Binder variants against a bacterial DUF3253 domain-containing protein

The target is a bacterial DUF3253 domain-containing protein: MDELLIETAMKAIRDYLRTRPDAADTVEGIHEWWITWPGEAEPLTITRAALERLEAGGELERRRIGKRELWRARREG

The starting binder is: NEGVKKLEELLAIIKKNVKDKRVAERLATLVNILIDILGSPEPWTKEEFEILYNFLSSVDDPRADYYIGKMLEILKEFEEAQ

A model of the two together, with the target as the first chain:
Amino acid sequence: MDELLIETAMKAIRDYLRTRPDAADTVEGIHEWWITWPGEAEPLTITRAALERLEAGGELERRRIGKRELWRARREG
Amino acid sequence: NEGVKKLEELLAIIKKNVKDKRVAERLATLVNILIDILGSPEPWTKEEFEILYNFLSSVDDPRADYYIGKMLEILKEFEEAQ
């Protein structure tokens, strides 16, 4: 079960956004640059699951721009 | 389109001049994403441009500052041409 890994990724994303509240990036960018993995990076699916949980909880939103999808802290509007 | 041509030129400059592999790879990824976005036929809102400006500012590395600045200039020119 990947539950612990997903929760760890969620915490890392929250921590990153605490100091950079306007940041936006792709799933791949978040995976590589927002999260500091203690060893080898976990699969991208862990980061995707973390983002989806944060979205469901109202903390993040995804925005489609062209054919790309960017994630950021949830905003009004 | 002019924005895409400028980004392709910038990509070549990054590959030649940025020695740190991780920084160069990140910058190249950003440029390629912008090429895809600026090449898209979809109309752009003010909020979407703001998100893109914040996306480019996500890299917090002084070795990247010059190249991020060039990307921001290209994005602003594209926005003004809308």

All structures and changes in binding described here are computed predictions, not measurements.

Trial 1. Where does I33V belong: stronger binder, weaker binder, or no change?

Result: A stronger binder is predicted, and it becomes the parent, the design on which further swaps are made. In the binder's helix 2, Val33 rests against target Arg68 just as isoleucine does. The smaller side chain may fit more comfortably, but the contacts do not explain the gain.

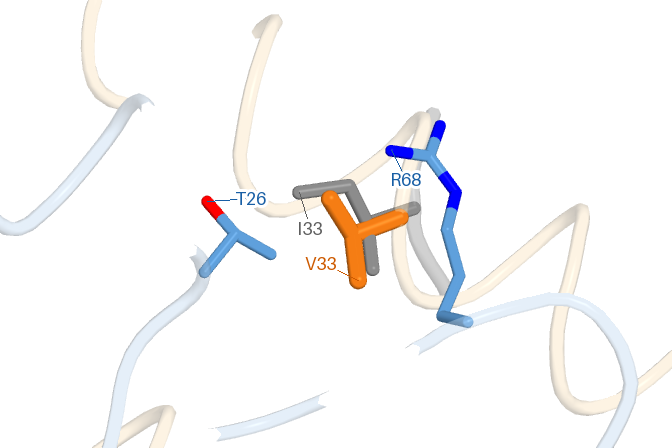
I33V near target Thr26 and Arg68, with the old side chain gray, the new one orange and target residues blue. Dashes in these pictures mark polar contacts in a single prediction; some don't hold up in repeat predictions, and the text doesn't count them.

Trial 2. True or false: would E48D boost affinity for the target?

Result: False; predicted affinity stays level, and the parent stands. In the binder's helix 3, aspartate keeps both the charge of glutamate and its contact with target Ile65, so the extra length seems dispensable.

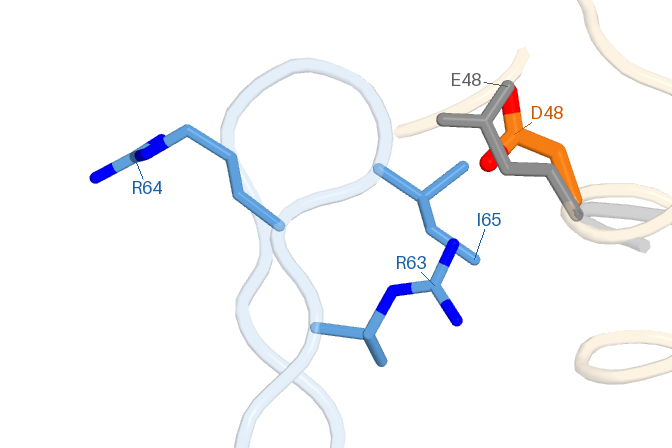
E48D beside target Arg63, Arg64 and Ile65.

Trial 3. How does E47D+L52A+D60T bind compared with the parent?

Result: It is predicted to bind about as well, and is not kept. In helix 3, binder Asp47 preserves the salt bridges to target Arg63 and Arg72, while Ala52 loses touch with target Ile65. Binder Thr60, in a loop, gives up a salt bridge to target Arg20. These losses appear to cost little.

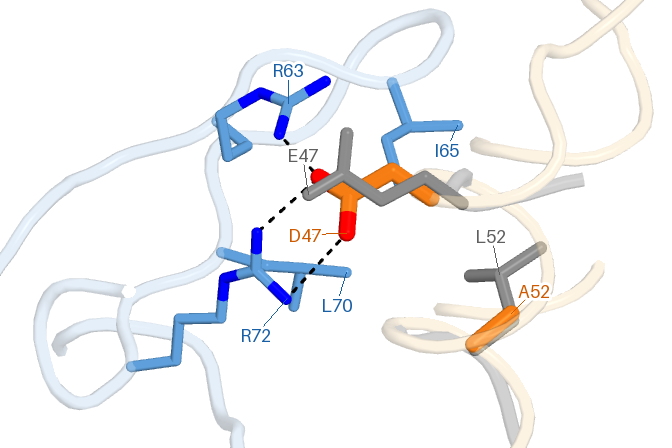
E47D+L52A with target Arg63, Ile65, Leu70 and Arg72.

Trial 4. Would S40H+E48D+I51W be worth keeping for binding purposes?

Result: Yes, predicted binding improves greatly, making this the parent. In helix 3, binder Trp51 retains isoleucine's contacts with target Arg63, Ile65, Leu70 and Arg72 and extends to Glu61, Arg62 and Trp71. Its broad ring plausibly suits this surface of strands. Binder His40, in a loop, settles against target Lys67, and binder Asp48 forms a salt bridge with target Arg63. E48D alone is neutral, which points toward the other swaps or their combination without isolating either.

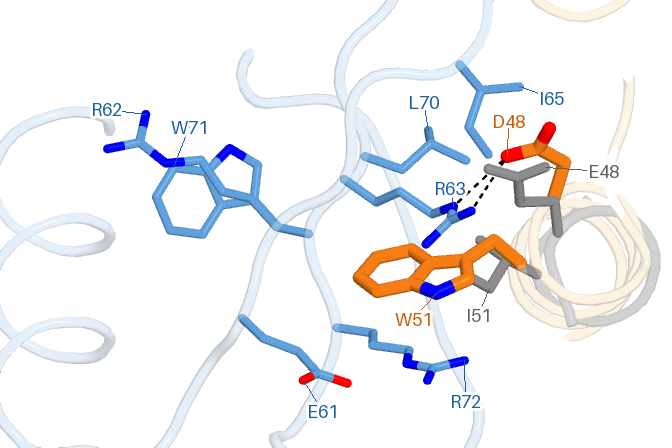
I51W+E48D among target Glu61, Arg62, Arg63, Ile65, Leu70, Trp71 and Arg72.

Trial 5. Does E25V+N54H give a stronger binder, a weaker binder, or no change?

Result: A weaker binder is predicted, so the parent stays. In helix 3, binder Asn54 hydrogen-bonds to target Arg72, Arg75 and the backbone of Asp22 and Ala24. Histidine lies against target Asp22 and Arg72 but makes none of those bonds. In helix 2, binder Val25 loses glutamate's contact with target Trp33. Either loss could contribute.

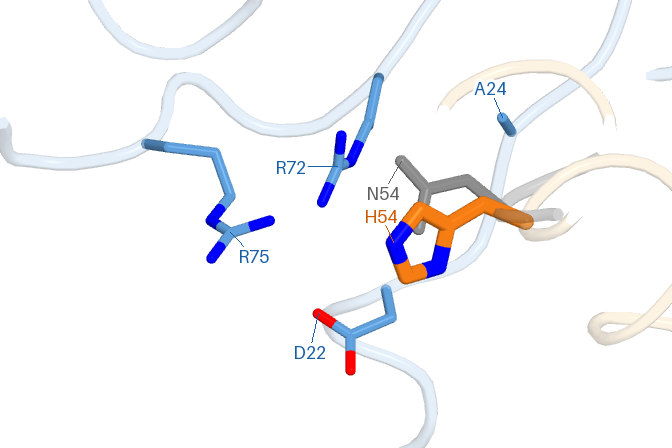
N54H near target Asp22, Ala24, Arg72 and Arg75.

Trial 6. Is it true that E25L+R26S would raise affinity?

Result: False; predicted affinity falls sharply, and both swaps are dropped. In helix 2, binder Ser26 still touches target Trp33 but lacks arginine's hydrogen bond to target Tyr16, probably for want of reach. Binder Leu25 finds no lasting partner, and helix 3 loses contacts with target Asp22 and Ala24.

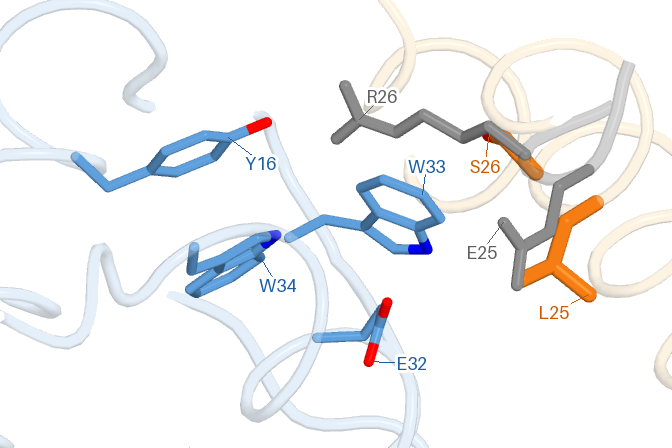
R26S+E25L with target Tyr16, Glu32, Trp33 and Trp34.

Trial 7. How does the N54D variant compare with the parent?

Result: Its modelled binding is much the same, so asparagine stays. Binder Asp54 forms salt bridges with target Arg72 and Arg75 in place of neutral hydrogen bonds, but loses the bond to the backbone of target Asp22. The gain and loss may cancel.

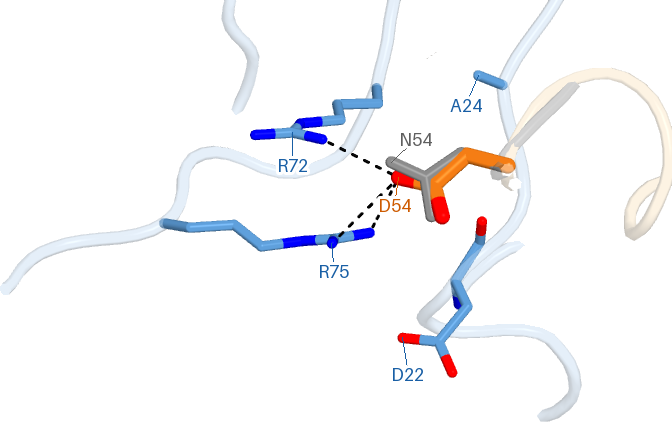
N54D beside target Asp22, Ala24, Arg72 and Arg75.

Trial 8. If E25Y+E47D+W51S were adopted, would it be worth keeping?

Result: No, predicted binding declines steeply. Binder Ser51 offers only a hydrogen bond to target Arg72 where tryptophan covers a wide patch, and binder Tyr25 makes no stable contact. Binder Asp47 pairs with target Arg63, Arg72 and Arg75, but the added salt bridges apparently cannot replace the lost packing.

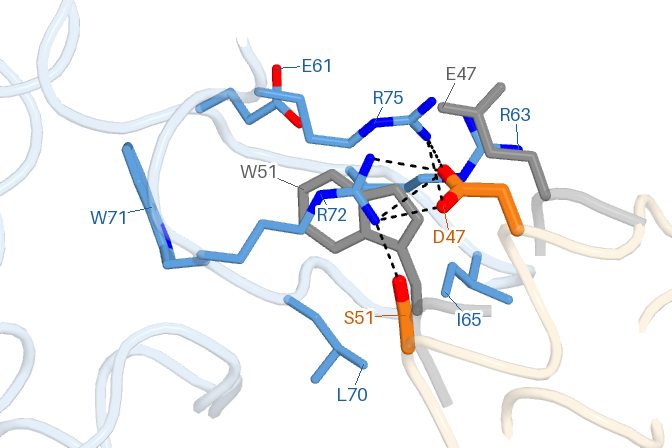
W51S+E47D with target Arg63, Ile65, Leu70, Arg72, Arg75 and their neighbors.

Trial 9. Which bin fits E42R: stronger, weaker, or unchanged binding?

Result: Unchanged, by prediction, and the parent stands. This binder loop position only grazes the target around Gly66 with either side chain, which may be why reversing its charge matters so little.

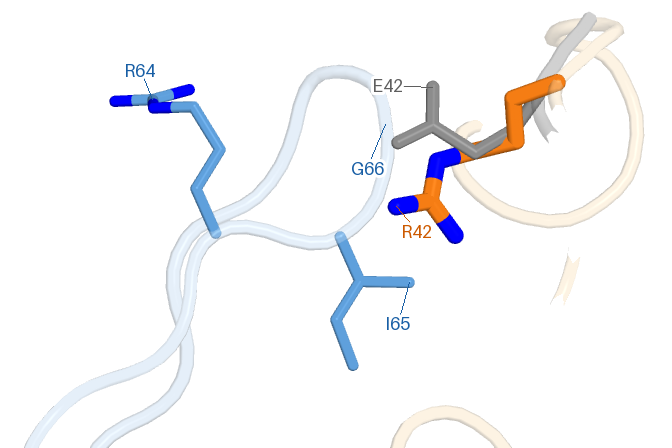
E42R near target Arg64, Ile65 and Gly66.

Trial 10. True or false: would W51I+N54G+F55M increase affinity?

Result: False; computed affinity goes down, and the variant is set aside. All three swaps lie in the binder's helix 3. Ile51 covers less of the target's strands, Gly54 loses asparagine's hydrogen bonds, and Met55 touches target Ala24 instead of Asp25 and Leu70. The helix seems less well anchored, though no single swap can be blamed.

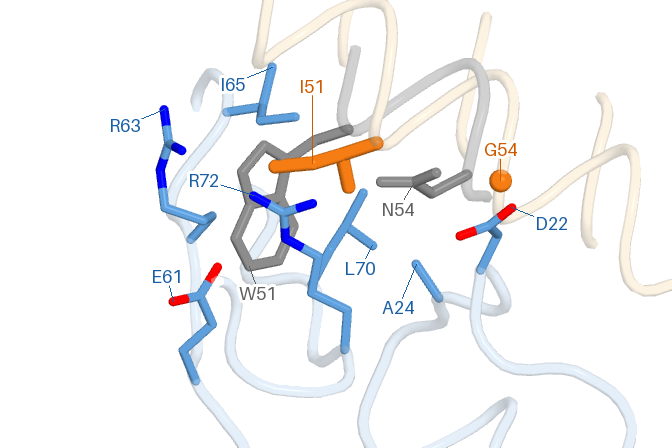
W51I+N54G among target Asp22, Ala24, Glu61, Arg63, Ile65, Leu70 and Arg72.

Trial 11. How does W51E+N54Y+S57N bind relative to the parent?

Result: It is predicted to bind far more weakly, and is discarded. Binder Glu51 gains salt bridges to target Arg72 and Arg75 but no longer reaches Leu70 or Trp71. Further along the binder's helix 3, Tyr54 and Asn57 both forfeit hydrogen bonds to the backbone of target Asp22. Charge pairing again seems a poor substitute for a close fit.

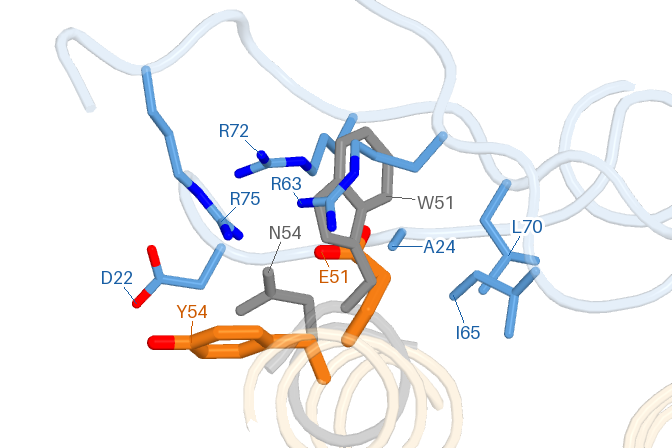
W51E+N54Y with target Asp22, Ala24, Arg63, Ile65, Leu70, Arg72 and Arg75.

Trial 12. Is R26V+N54S worth adopting for binding?

Result: No, modelled binding becomes much weaker. Binder Val26 stays against target Trp33, but its nonpolar side chain cannot hydrogen-bond to target Tyr16. Binder Ser54 is polar, yet seems too short to engage asparagine's partners. As in trial 6, a large drop accompanies the loss of binder Arg26, though neither trial isolates it.

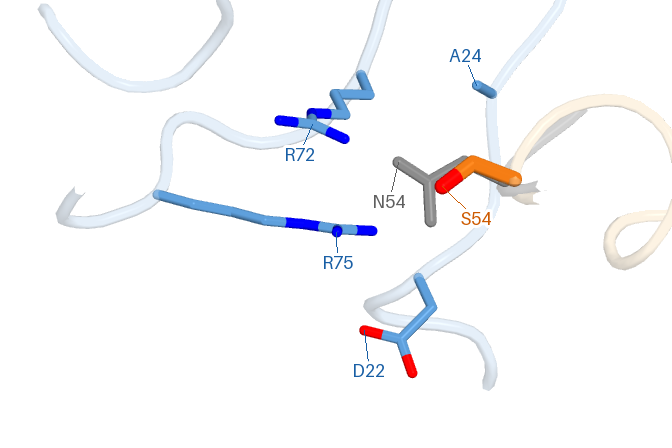
N54S near target Asp22, Ala24, Arg72 and Arg75.

Trial 13. Should V33R+D36E be sorted as stronger, weaker, or no change?

Result: Weaker in predicted binding, so the parent remains. Binder Arg33 keeps valine's contacts with target Thr26 and Arg68 but brings a positive charge close to the latter, which probably repels it. Also in helix 2, binder Glu36 keeps the salt bridge to target Arg68 but loses aspartate's close packing there.

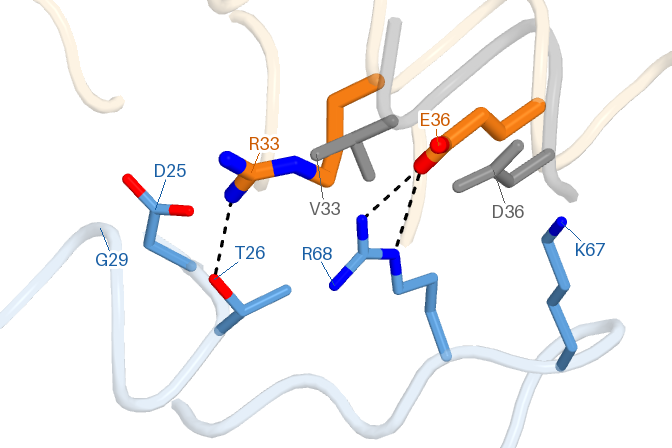
V33R+D36E beside target Asp25, Thr26, Gly29, Lys67 and Arg68.

Trial 14. Is it true that D48Q+W51N would boost affinity?

Result: False; a large fall in affinity is predicted, and neither swap is kept. The binder's uncharged Gln48 loses the salt bridge to target Arg63 and the contact with Ile65. Binder Asn51 makes just a hydrogen bond to target Arg72, suggesting again that a small polar group leaves the strands poorly covered.

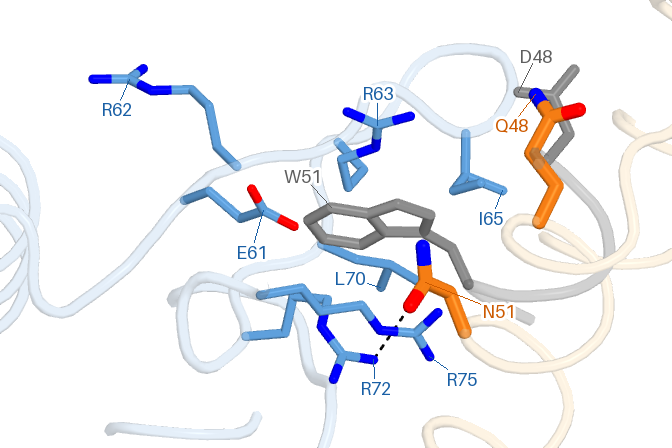
W51N+D48Q among target Glu61, Arg62, Arg63, Ile65, Leu70, Arg72 and Arg75.

Trial 15. How does T29H+F55M bind compared with the parent?

Result: It is predicted to bind more tightly, and takes over as parent. In helix 2, binder Thr29 only brushes target Trp33, whereas histidine lies against target Gly29 and Trp33 and hydrogen-bonds to Asp25. A polar ring can do both jobs at once. The binder's flexible Met55 keeps phenylalanine's contacts with target Asp25 and Leu70 and adds Ala24. The credit belongs to the pair.

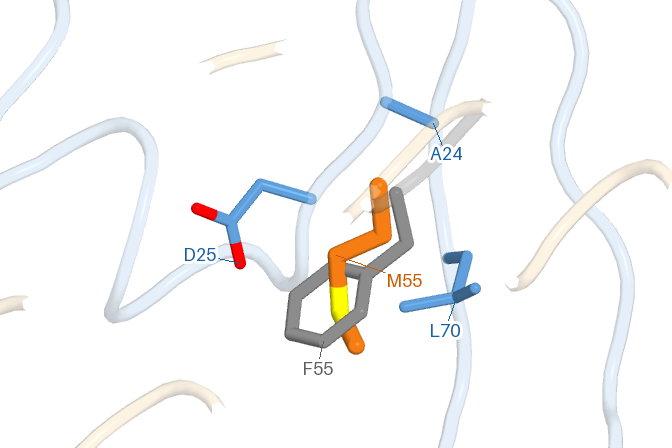
F55M with target Ala24, Asp25 and Leu70.

Trial 16. Would H40S+W51I be worth keeping?

Result: Not especially; predicted binding barely changes, and the parent stays. Binder Ile51 covers less surface than tryptophan, but binder Ser40 hydrogen-bonds to the backbone of target Lys67. The binder's Trp44 and Glu47 also regain contact with target Ile65 and Arg72, respectively. These gains may compensate, so tryptophan does not look essential in this parent.

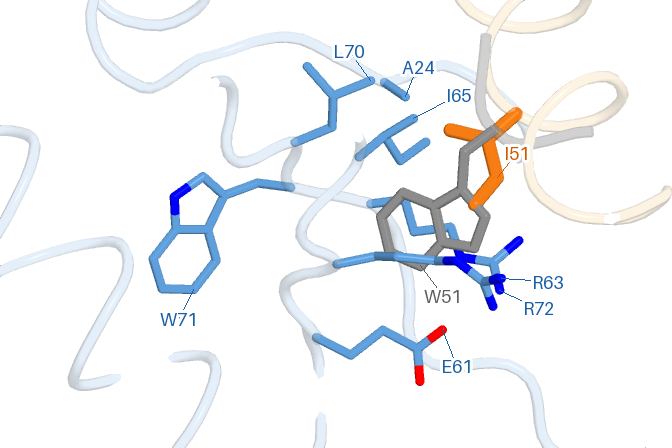
W51I near target Ala24, Glu61, Arg63, Ile65, Leu70, Trp71 and Arg72.

Trial 17. Does D48M make the binder stronger, weaker, or no different?

Result: No real change is predicted, so aspartate remains. Binder Met48 gives up the salt bridge to target Arg63 but lies along that residue and Ile65. Nonpolar contact may stand in for charge pairing here.

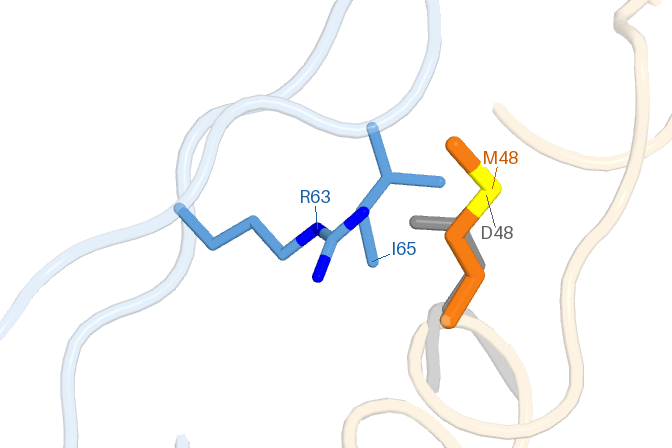
D48M beside target Arg63 and Ile65.

Trial 18. True or false: would W44L+W51I+S58G improve affinity?

Result: False; computed affinity holds level, and the parent is retained. Binder loop position 44 only skims target Ile65 either way. In helix 3, binder Gly58 loses hydrogen bonds to target Tyr16 and Ala24. Binder Ile51 still covers target Arg63, Ile65, Leu70 and Arg72, and a salt bridge from binder Glu47 to that last arginine may offset the losses.

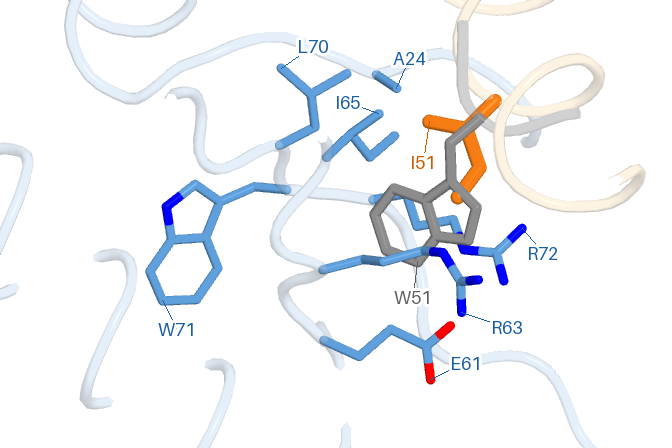
W51I among target Ala24, Glu61, Arg63, Ile65, Leu70, Trp71 and Arg72.

Trial 19. How does E25M+N54D compare with the parent in binding?

Result: It is expected to bind about equally, and is not adopted. Binder Met25 removes a negative charge near target Glu32 but makes little contact. Binder Asp54 forms salt bridges with target Arg72 and Arg75 while letting go of Asp22, a seemingly even trade like that in trial 7.

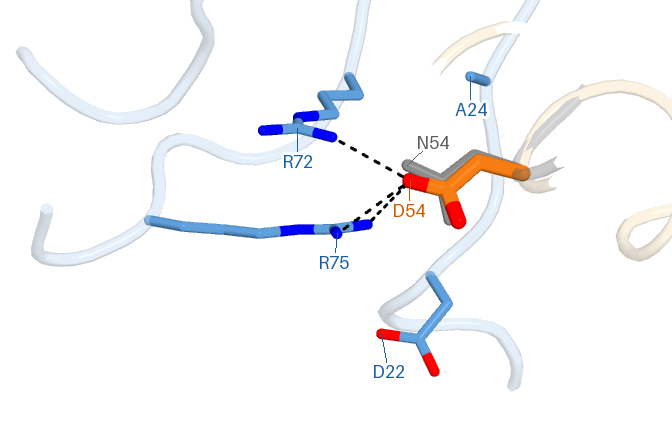
N54D with target Asp22, Ala24, Arg72 and Arg75.

The best design overall comes from trial 15 and carries T29H+V33's earlier swap I33V, together with S40H+E48D+I51W and F55M. It is predicted to bind far better than the start, with a confidently modelled interface.

Its sequence is: NEGVKKLEELLAIIKKNVKDKRVAERLAHLVNVLIDILGHPEPWTKEDFEWLYNMLSSVDDPRADYYIGKMLEILKEFEEAQ

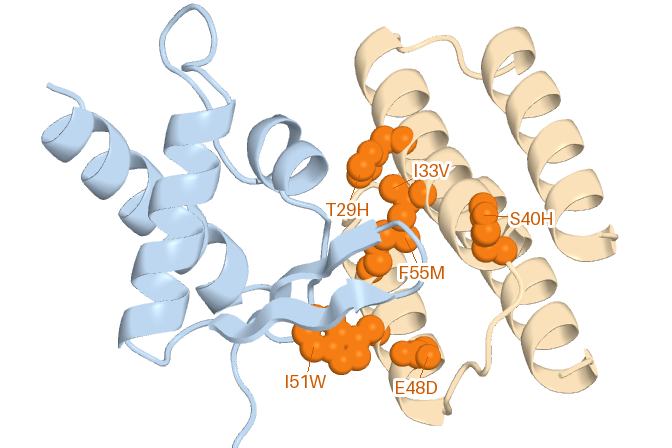
The final complex, with the target pale blue, the binder pale orange and side chains that differ from the start as orange spheres.

What does this target want from a binder? On helix 3, the predictions favor a hydrophobic side chain at position 51, covering target Arg63, Ile65, Leu70 and Arg72. Tryptophan reaches furthest, although variants with isoleucine keep pace once binder His29 and Met55 are present. Binder position 54 does best with asparagine or aspartate facing target Arg72 and Arg75, Met55 fits beside target Ala24, Asp25 and Leu70, and position 48 accepts an acid or methionine.

On the binder's helix 2, the predictions favor Arg26 reaching target Tyr16, His29 between target Asp25 and Trp33, and a compact Val33 with an acidic Asp36 against target Arg68. Of the retained swaps, only I33V shows a benefit on its own. Binder loop positions 42 and 44 appear tolerant.

The predictions disfavor serine, asparagine or glutamate at binder position 51, short side chains at 26, a positive charge at 33, and residues at 54 that abandon its hydrogen bonds. Each warning rests on combined swaps, but together they suggest preserving close packing and well-placed hydrogen bonds before adding salt bridges.